# Fitting a minibinder to a nucleotidyl transferase domain

This site mixes exposed aromatic and other nonpolar side chains with acidic ones. A binder must cover the greasy patches, which gain from being hidden from water, without burying a charge that has no partner. The target is a bacterial polymerase nucleotidyl transferase domain-containing protein, possibly just one domain of it, and the minibinder has 63 residues.

Target sequence: MNKNEVMQLLNSLSPDYARFGVKSIGLFGSMARDEARIDSDIDILVEFKDTPTFDSYMNLKFYLEDLLGRNVDLVEKETLHPSLCSNVESELIEIAALPTVFRRHIGK

Starting design: PKVRLVRISVSKKGIFYLRLSDGTYPEFDVDDPYAALTLIDDEDSIELIREWVRKYKEYRKRR

The two are predicted to dock like this:
């Protein structure tokens, strides 16, 4: 599975992300760099509208794992230390559009 | 002002990442939360972190 296949699958869930409280979601790490091995976990950066419960956080993780057939390492954007943001942003591949979620494209 | 939890997440390796109201980003291993908990004054925040730790440990036992 390559990054394009992952992104196609992630985009296919666009209508479902709102029920998980997701504001934005994207791929980073070895899969985004096309350096993933066949058994590599998939690194997903997520931003929630509000702080999730543990159960809602893990339910999203499991939902993505079922979709992708691979383990998912889910990272929440608001807990990412600012010193790491530029590295993650440099490789981040976000979903092209989330019809129910604003991102930084208003006035930008 | 009380230092409270703003956001919490956990990695697959059991590393917890916190965002606190004082602008800090402490992290801790699920098996050693004590030092990070000493940074927090708000009892509701401490209880939420302990609940996440407990639930993660239950999840880990089933995996």
């Amino acid at each position: 599975m390559n990054k394009n296949e992952v992104m196609q699958l992630l985009n296919s869930l666009s209508p479902d992300y709102a029920r998980f409280g997701v504001k934005s979601i994207g791929l980073f790490g070895s899969m985004a760099r096309d350096e993933a091995r066949i058994d590599s976990d998939i690194d997903i950066l997520v931003e929630f509208k509000d702080t999730p419960t543990f159960d809602s956080y893990m339910n999203l993780k499991f939902y993505l794992e079922d979709l992708l057939g691979r383990n998912v390492d889910l990272v929440e954007k608001e807990t990412l230390h600012p010193s790491l943001c530029s590295n993650v942003e440099s490789e981040l591949i976000e979903i092209a559009a989330l019809p129910t979620v604003f991102r930084r494209h208003i006035g930008k | 002002p009380k230092v409270r939890l703003v956001r919490i997440s956990v990695s697959k390796k059991g590393i917890f990442y916190l965002r606190l109201s004082d602008g800090t980003y402490p992290e801790f291993d699920v098996d050693d939360p004590y030092a990070a908990l000493t940074l927090i004054d708000d009892e509701d925040s401490i209880e939420l972190i302990r609940e996440w730790v407990r639930k993660y440990k239950e999840y880990r036992k089933r995996r």

All structures and outcomes here are computed, not measured. Each variant is compared with the parent sequence, the best design so far, and replaces it only if predicted binding is stronger. Mutations are always in the binder.

## R19H+Y25W

The binder's Arg19, on its second strand, forms a salt bridge with target Glu78, while its loop residue Tyr25 lies against target Thr79, Leu80, His81 and Pro82. What happens with histidine and tryptophan in their places?

Result: Predicted binding is much weaker, and no reliable pose emerges. Histidine is shorter than arginine and mostly uncharged, and tryptophan may crowd the target loop, so either could be responsible.

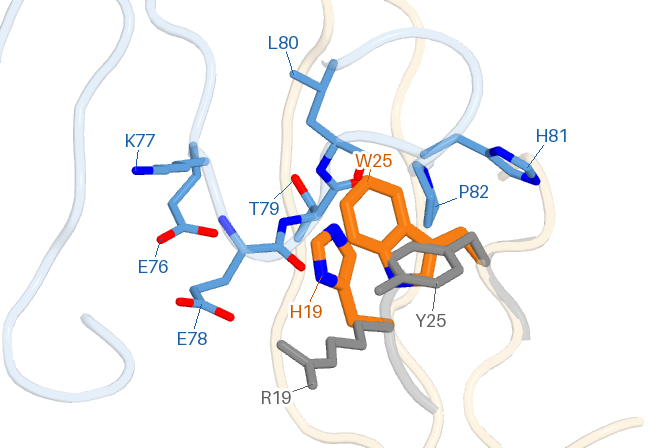
R19H+Y25W laid onto the parent's pose near target Glu78 to Pro82, with old side chains gray, new ones orange and target residues blue. In every panel, a dashed line is a polar contact in that particular model; the discussion ignores those that don't recur across predictions.

## R7G+I8N

On the binder's first strand, Arg7 hydrogen-bonds to target Thr51 and rests against Thr51 and Glu78, while Ile8 only grazes Thr51 and Thr79. How do glycine and asparagine fare here?

Result: The variant has weaker predicted binding and cannot be placed with confidence. Glycine removes a contacting side chain, and both new residues favor strands less, which may loosen this segment.

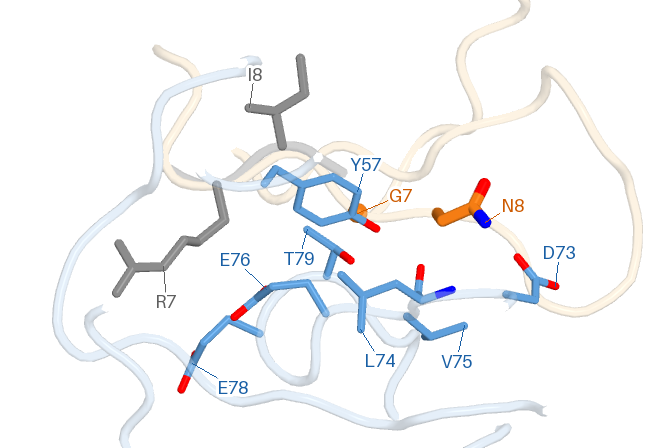
R7G+I8N laid onto the parent's pose, with target Tyr57, Glu76, Glu78 and Thr79.

## W52F+Y59M

In the binder's second helix, Trp52 covers target Thr53, Phe54 and Tyr57, and Tyr59 meets target Met58 and Phe62. What do phenylalanine and methionine do at these positions?

Result: Predicted binding is far weaker, with no trustworthy arrangement of the chains. Both replacements are nonpolar but smaller, so they may cover the patch less fully. Their effects cannot be separated here.

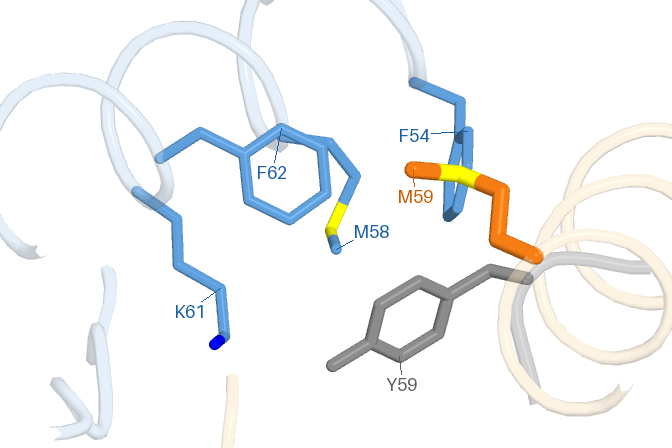
Y59M laid onto the parent's pose, facing target Phe54, Met58 and Phe62.

## R7P+Y17W

Binder Arg7 contacts target Thr51 and Glu78, and Tyr17, on the second strand, just brushes target Thr79. What follows from proline and tryptophan?

Result: Weaker binding is predicted, and the pose is uncertain. Proline lacks a backbone NH and tends to distort strands, which makes it a plausible cause, though the added bulk at position 17 may contribute.

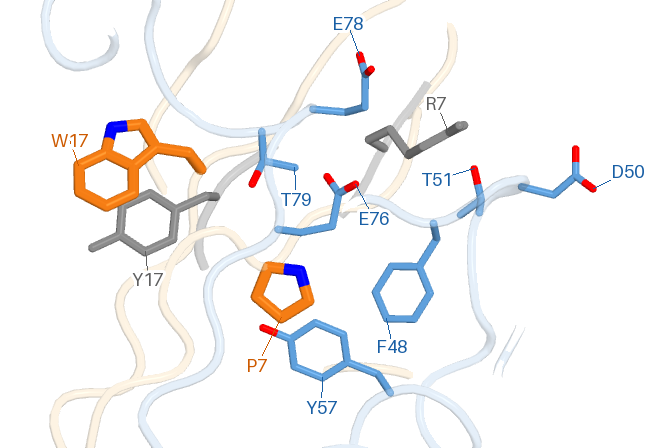
R7P+Y17W laid onto the parent's pose, near target Thr51, Glu78 and Thr79.

## Y25E

The ring of binder Tyr25 lies along the target from Thr79 to Pro82. How does glutamate compare?

Result: With this mutation alone, predicted binding is weaker and no dependable pose remains. A flat ring probably suits the leucine, histidine and proline here better than a carboxylate, which is costly to pull out of water.

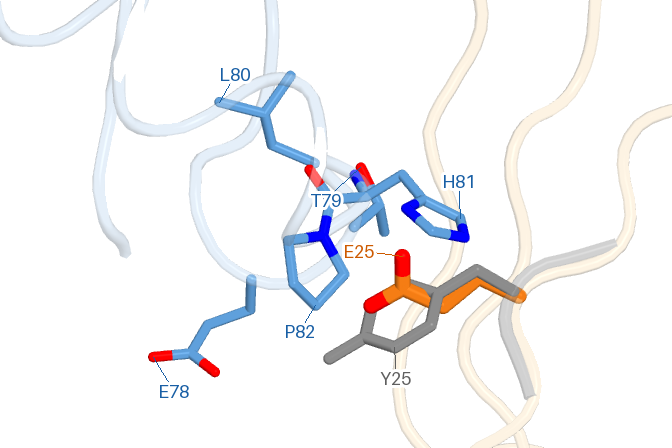
Y25E laid onto the parent's pose, beside target Thr79, Leu80, His81 and Pro82.

## S9G+R19L

Binder Ser9, on the first strand, touches target Tyr57 and hydrogen-bonds to Thr79, while Arg19 pairs with target Glu78. What is the effect of glycine and leucine?

Result: Predicted binding comes out weaker, without a clear docking position. Neither replacement has a polar side-chain group to offer these partners, but which loss matters is unresolved.

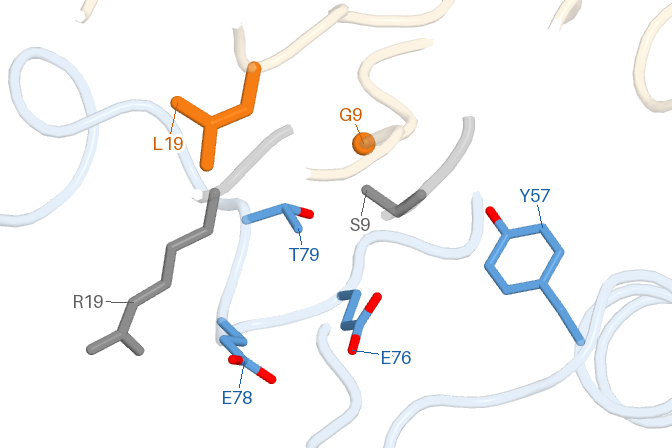
S9G+R19L with target Tyr57, Glu76, Glu78 and Thr79.

## Y34D+T38E

Tyr34 and Thr38, in the binder's first helix, have no lasting contact with the target. What happens when both become acidic?

Result: Predicted binding is essentially unchanged, so the parent sequence stays. The new residues also make no steady contact, which probably explains the tolerance. Elsewhere, binder Arg19 settles against target Glu78.

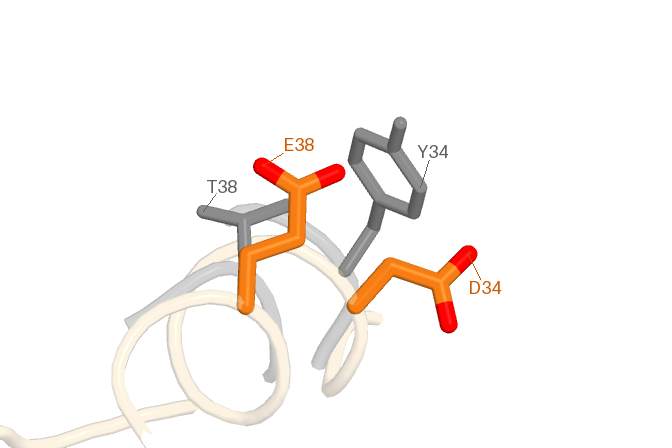
Y34D+T38E, with no target residue close enough to be drawn.

## R19Q+Y56M

Binder Arg19 pairs with target Glu78, and Tyr56, in the second helix, leans on target Phe54. How does the design respond to glutamine and methionine?

Result: The prediction is for much weaker binding, with no convincing pose. The variant gives up a positive charge and a ring-to-ring contact together, and either might account for the drop.

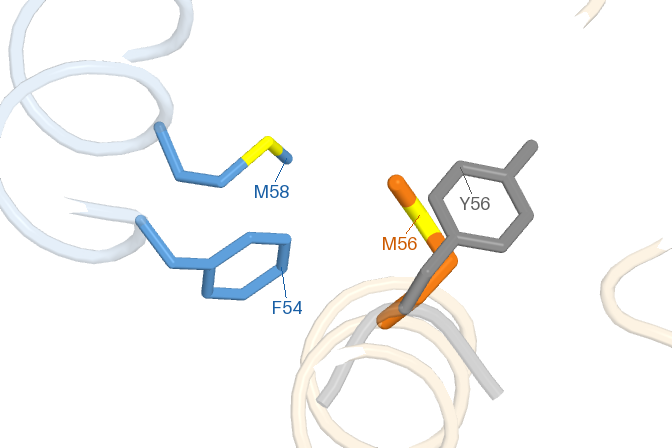
Y56M next to target Phe54 and Met58.

## I8S

Binder Ile8 makes only glancing contact with target Thr51 and Thr79. What does serine do in its place?

Result: Predicted binding is weaker, and the complex is no longer modelled confidently. Such slight contacts do not explain this. Since asparagine here also appears in a weaker variant, the branched, nonpolar isoleucine may be supporting the binder's own strand or core.

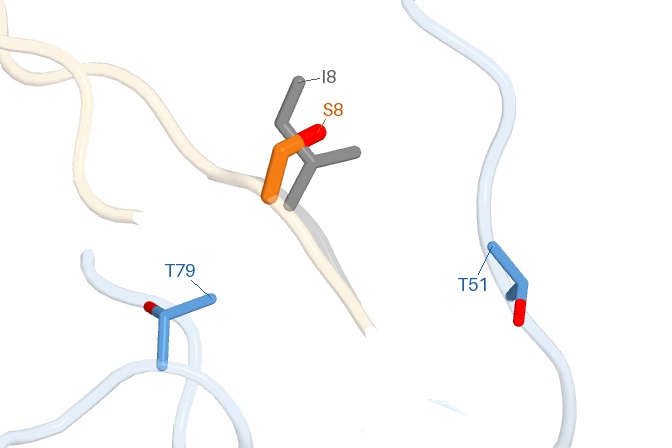
I8S near target Thr51 and Thr79.

## Y17N+K55V

Binder Tyr17 skims target Thr79. Binder Lys55, in the second helix, lies against target Phe54 and forms a salt bridge with target Asp55. What comes of asparagine and valine?

Result: Far weaker binding is predicted, and the binder finds no reliable position. Valine cannot make the salt bridge and is less suited to a helix, but losing the ring at position 17 could also unsettle the fold.

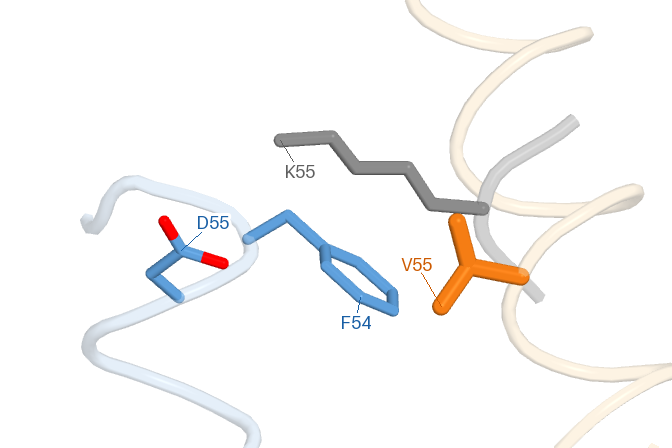
K55V beside target Phe54 and Asp55.

## Y59I

Binder Tyr59 rests on target Met58 and Phe62. How does isoleucine compare?

Result: Predicted binding stays about level, and the mutation is not carried forward. Ile59 keeps both contacts and also reaches target Phe54, suggesting that an aromatic ring is optional here. Meanwhile, binder Arg7 gains a salt bridge with target Glu76, and binder Val6 loses its backbone hydrogen bond to target Thr51.

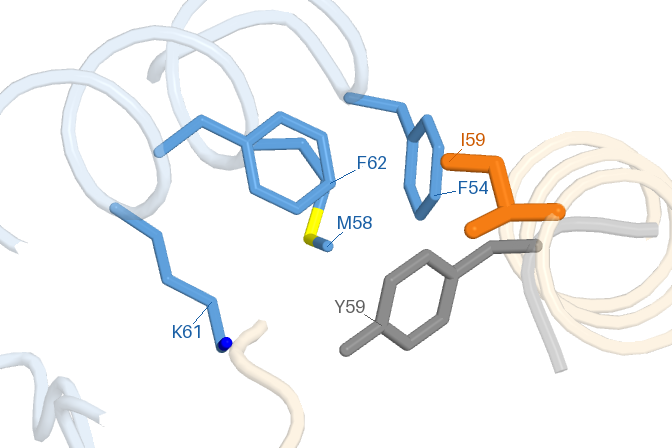
Y59I among target Phe54, Met58, Lys61 and Phe62.

## W52Y

Binder Trp52 spans target Thr53, Phe54 and Tyr57. What happens with tyrosine?

Result: This single mutation makes predicted binding much weaker and leaves the pose in doubt. Together with the earlier phenylalanine variant, it suggests that the site needs the breadth or shape of tryptophan's fused rings.

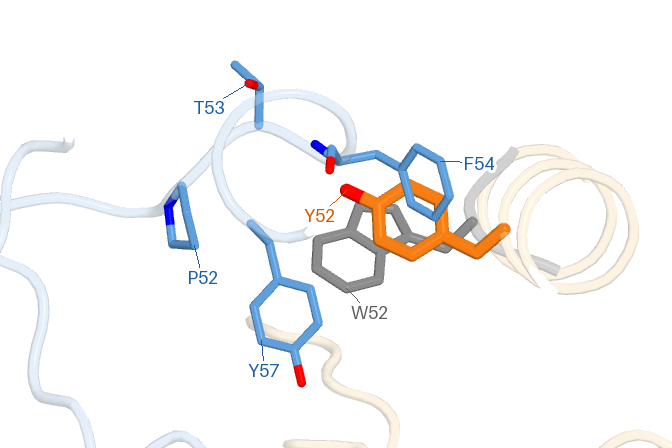
W52Y with target Pro52, Thr53, Phe54 and Tyr57.

## K12E

Binder Lys12, in a loop, touches target Asp41 and Asp73, forming a salt bridge with the first and a backbone hydrogen bond with the second. What does reversing its charge do?

Result: Predicted binding is stronger, and this variant becomes the parent sequence. Glu12 gives up the old contacts, lies against target Asn71 and comes near the like charge of target Glu65. These contacts do not explain the gain.

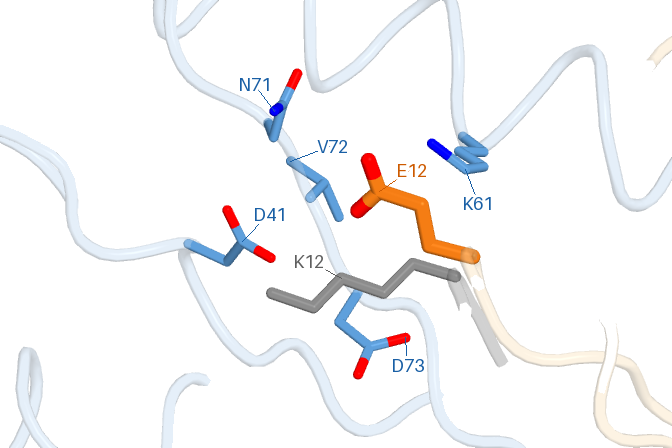
K12E with target Asp41, Lys61, Asn71 and Asp73.

## V6R+R7M

On the first strand, binder Val6 makes a backbone hydrogen bond to target Thr51, and Arg7 contacts Thr51 and Glu78. How do arginine and methionine fare at these respective positions?

Result: Predicted binding is much stronger, and both mutations join K12E in the parent sequence. Arg6 keeps the backbone bond and forms a salt bridge with target Glu78, while binder Arg19 loses its own. Met7 lies among target Thr51, Pro52, Glu76, Glu78 and Thr79.

Binder Trp52 also gains a hydrogen bond to the backbone of target Pro52, and binder Lys55 nestles against target Asp55. The pair may divide the work, with arginine supplying charge and methionine filling space, but this variant cannot credit either alone.

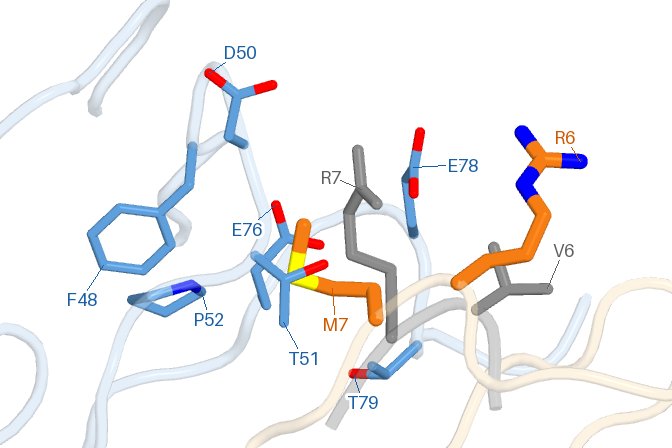
V6R+R7M with target Thr51, Pro52, Glu76, Glu78 and Thr79.

## M7G

Binder Met7 sits between the target's Thr51 and Pro52 on one hand and its Glu76, Glu78 and Thr79 on the other. What is the effect of glycine?

Result: Predicted binding becomes far weaker, with no credible pose. Arginine and methionine both hold a place here, whereas the glycine and proline variants do not, so the position probably needs a long side chain on a regular strand backbone.

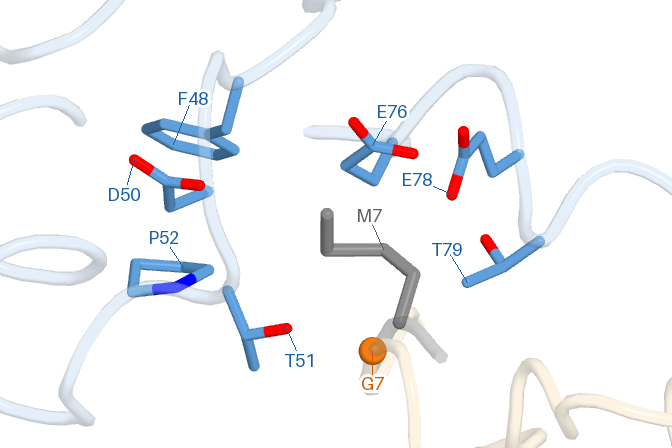
M7G laid onto the parent's pose, near target Thr51, Pro52, Glu76 and Glu78.

## R19W+Y59W

Binder Arg19 now only brushes target Glu78 and Thr79, while Tyr59 still meets target Met58 and Phe62. What happens with tryptophan at both?

Result: Much weaker binding is predicted, and the chains have no well-defined arrangement. Either large ring system may crowd the interface or disturb the binder's fold, and the parent sequence is retained.

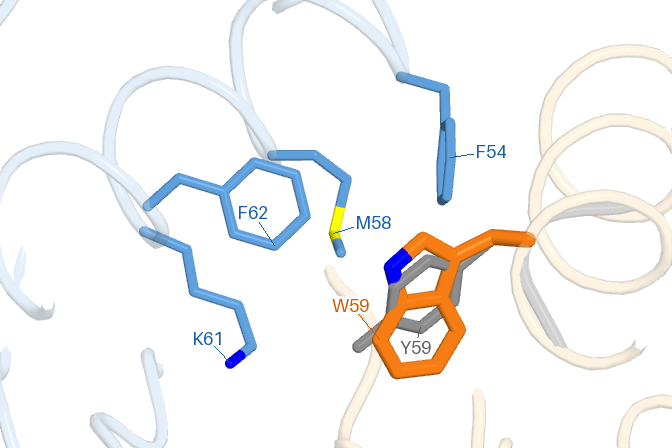
Y59W laid onto the parent's pose, facing target Phe54, Met58 and Phe62.

## The final design and what the target wants

The best design carries V6R+R7M+K12E. Its predicted binding is much stronger than that of the starting design, and its interface is modelled with confidence.

Final design: PKVRLRMISVSEKGIFYLRLSDGTYPEFDVDDPYAALTLIDDEDSIELIREWVRKYKEYRKRR

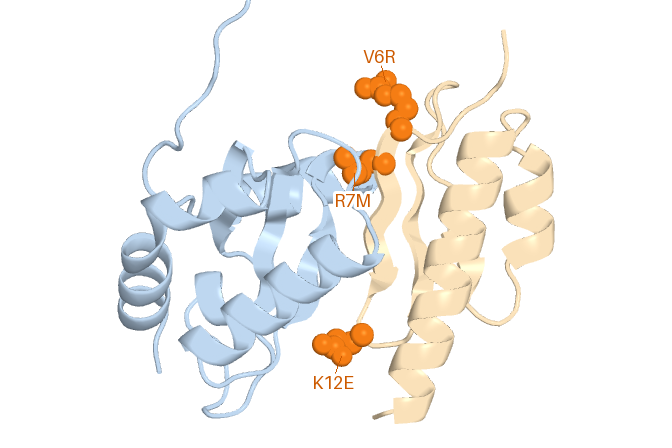
The final complex, with the target pale blue, the binder pale orange and side chains that differ from the start as orange spheres.

Along the binder's first strand, the predictions favor Arg6 pairing with target Glu78, next to a long, uncharged Met7. Binder Ser9 hydrogen-bonds to target Thr79, and Val10 makes a backbone hydrogen bond to target Tyr57. Glutamate is favored over lysine at position 12. In the final model it forms a salt bridge with target Lys61, although it remains near Glu65.

On the second helix, the predictions favor tryptophan at position 52, over target Phe54 and Tyr57. Binder Lys55 and Tyr56 also meet Phe54, with the lysine pairing with target Asp55, though neither is tested alone. Position 59 accepts tyrosine or isoleucine against target Met58 and Phe62. Binder Tyr25 supplies a ring for the target stretch from Thr79 to Pro82, while positions 34 and 38 tolerate acids away from the interface.

The predictions argue against glycine or proline at position 7, small polar residues at 8, glutamate at 25 and a smaller ring at 52. Every variant replacing Arg19 also has weaker predicted binding, but each carries a second mutation, so keeping that arginine is only a precaution.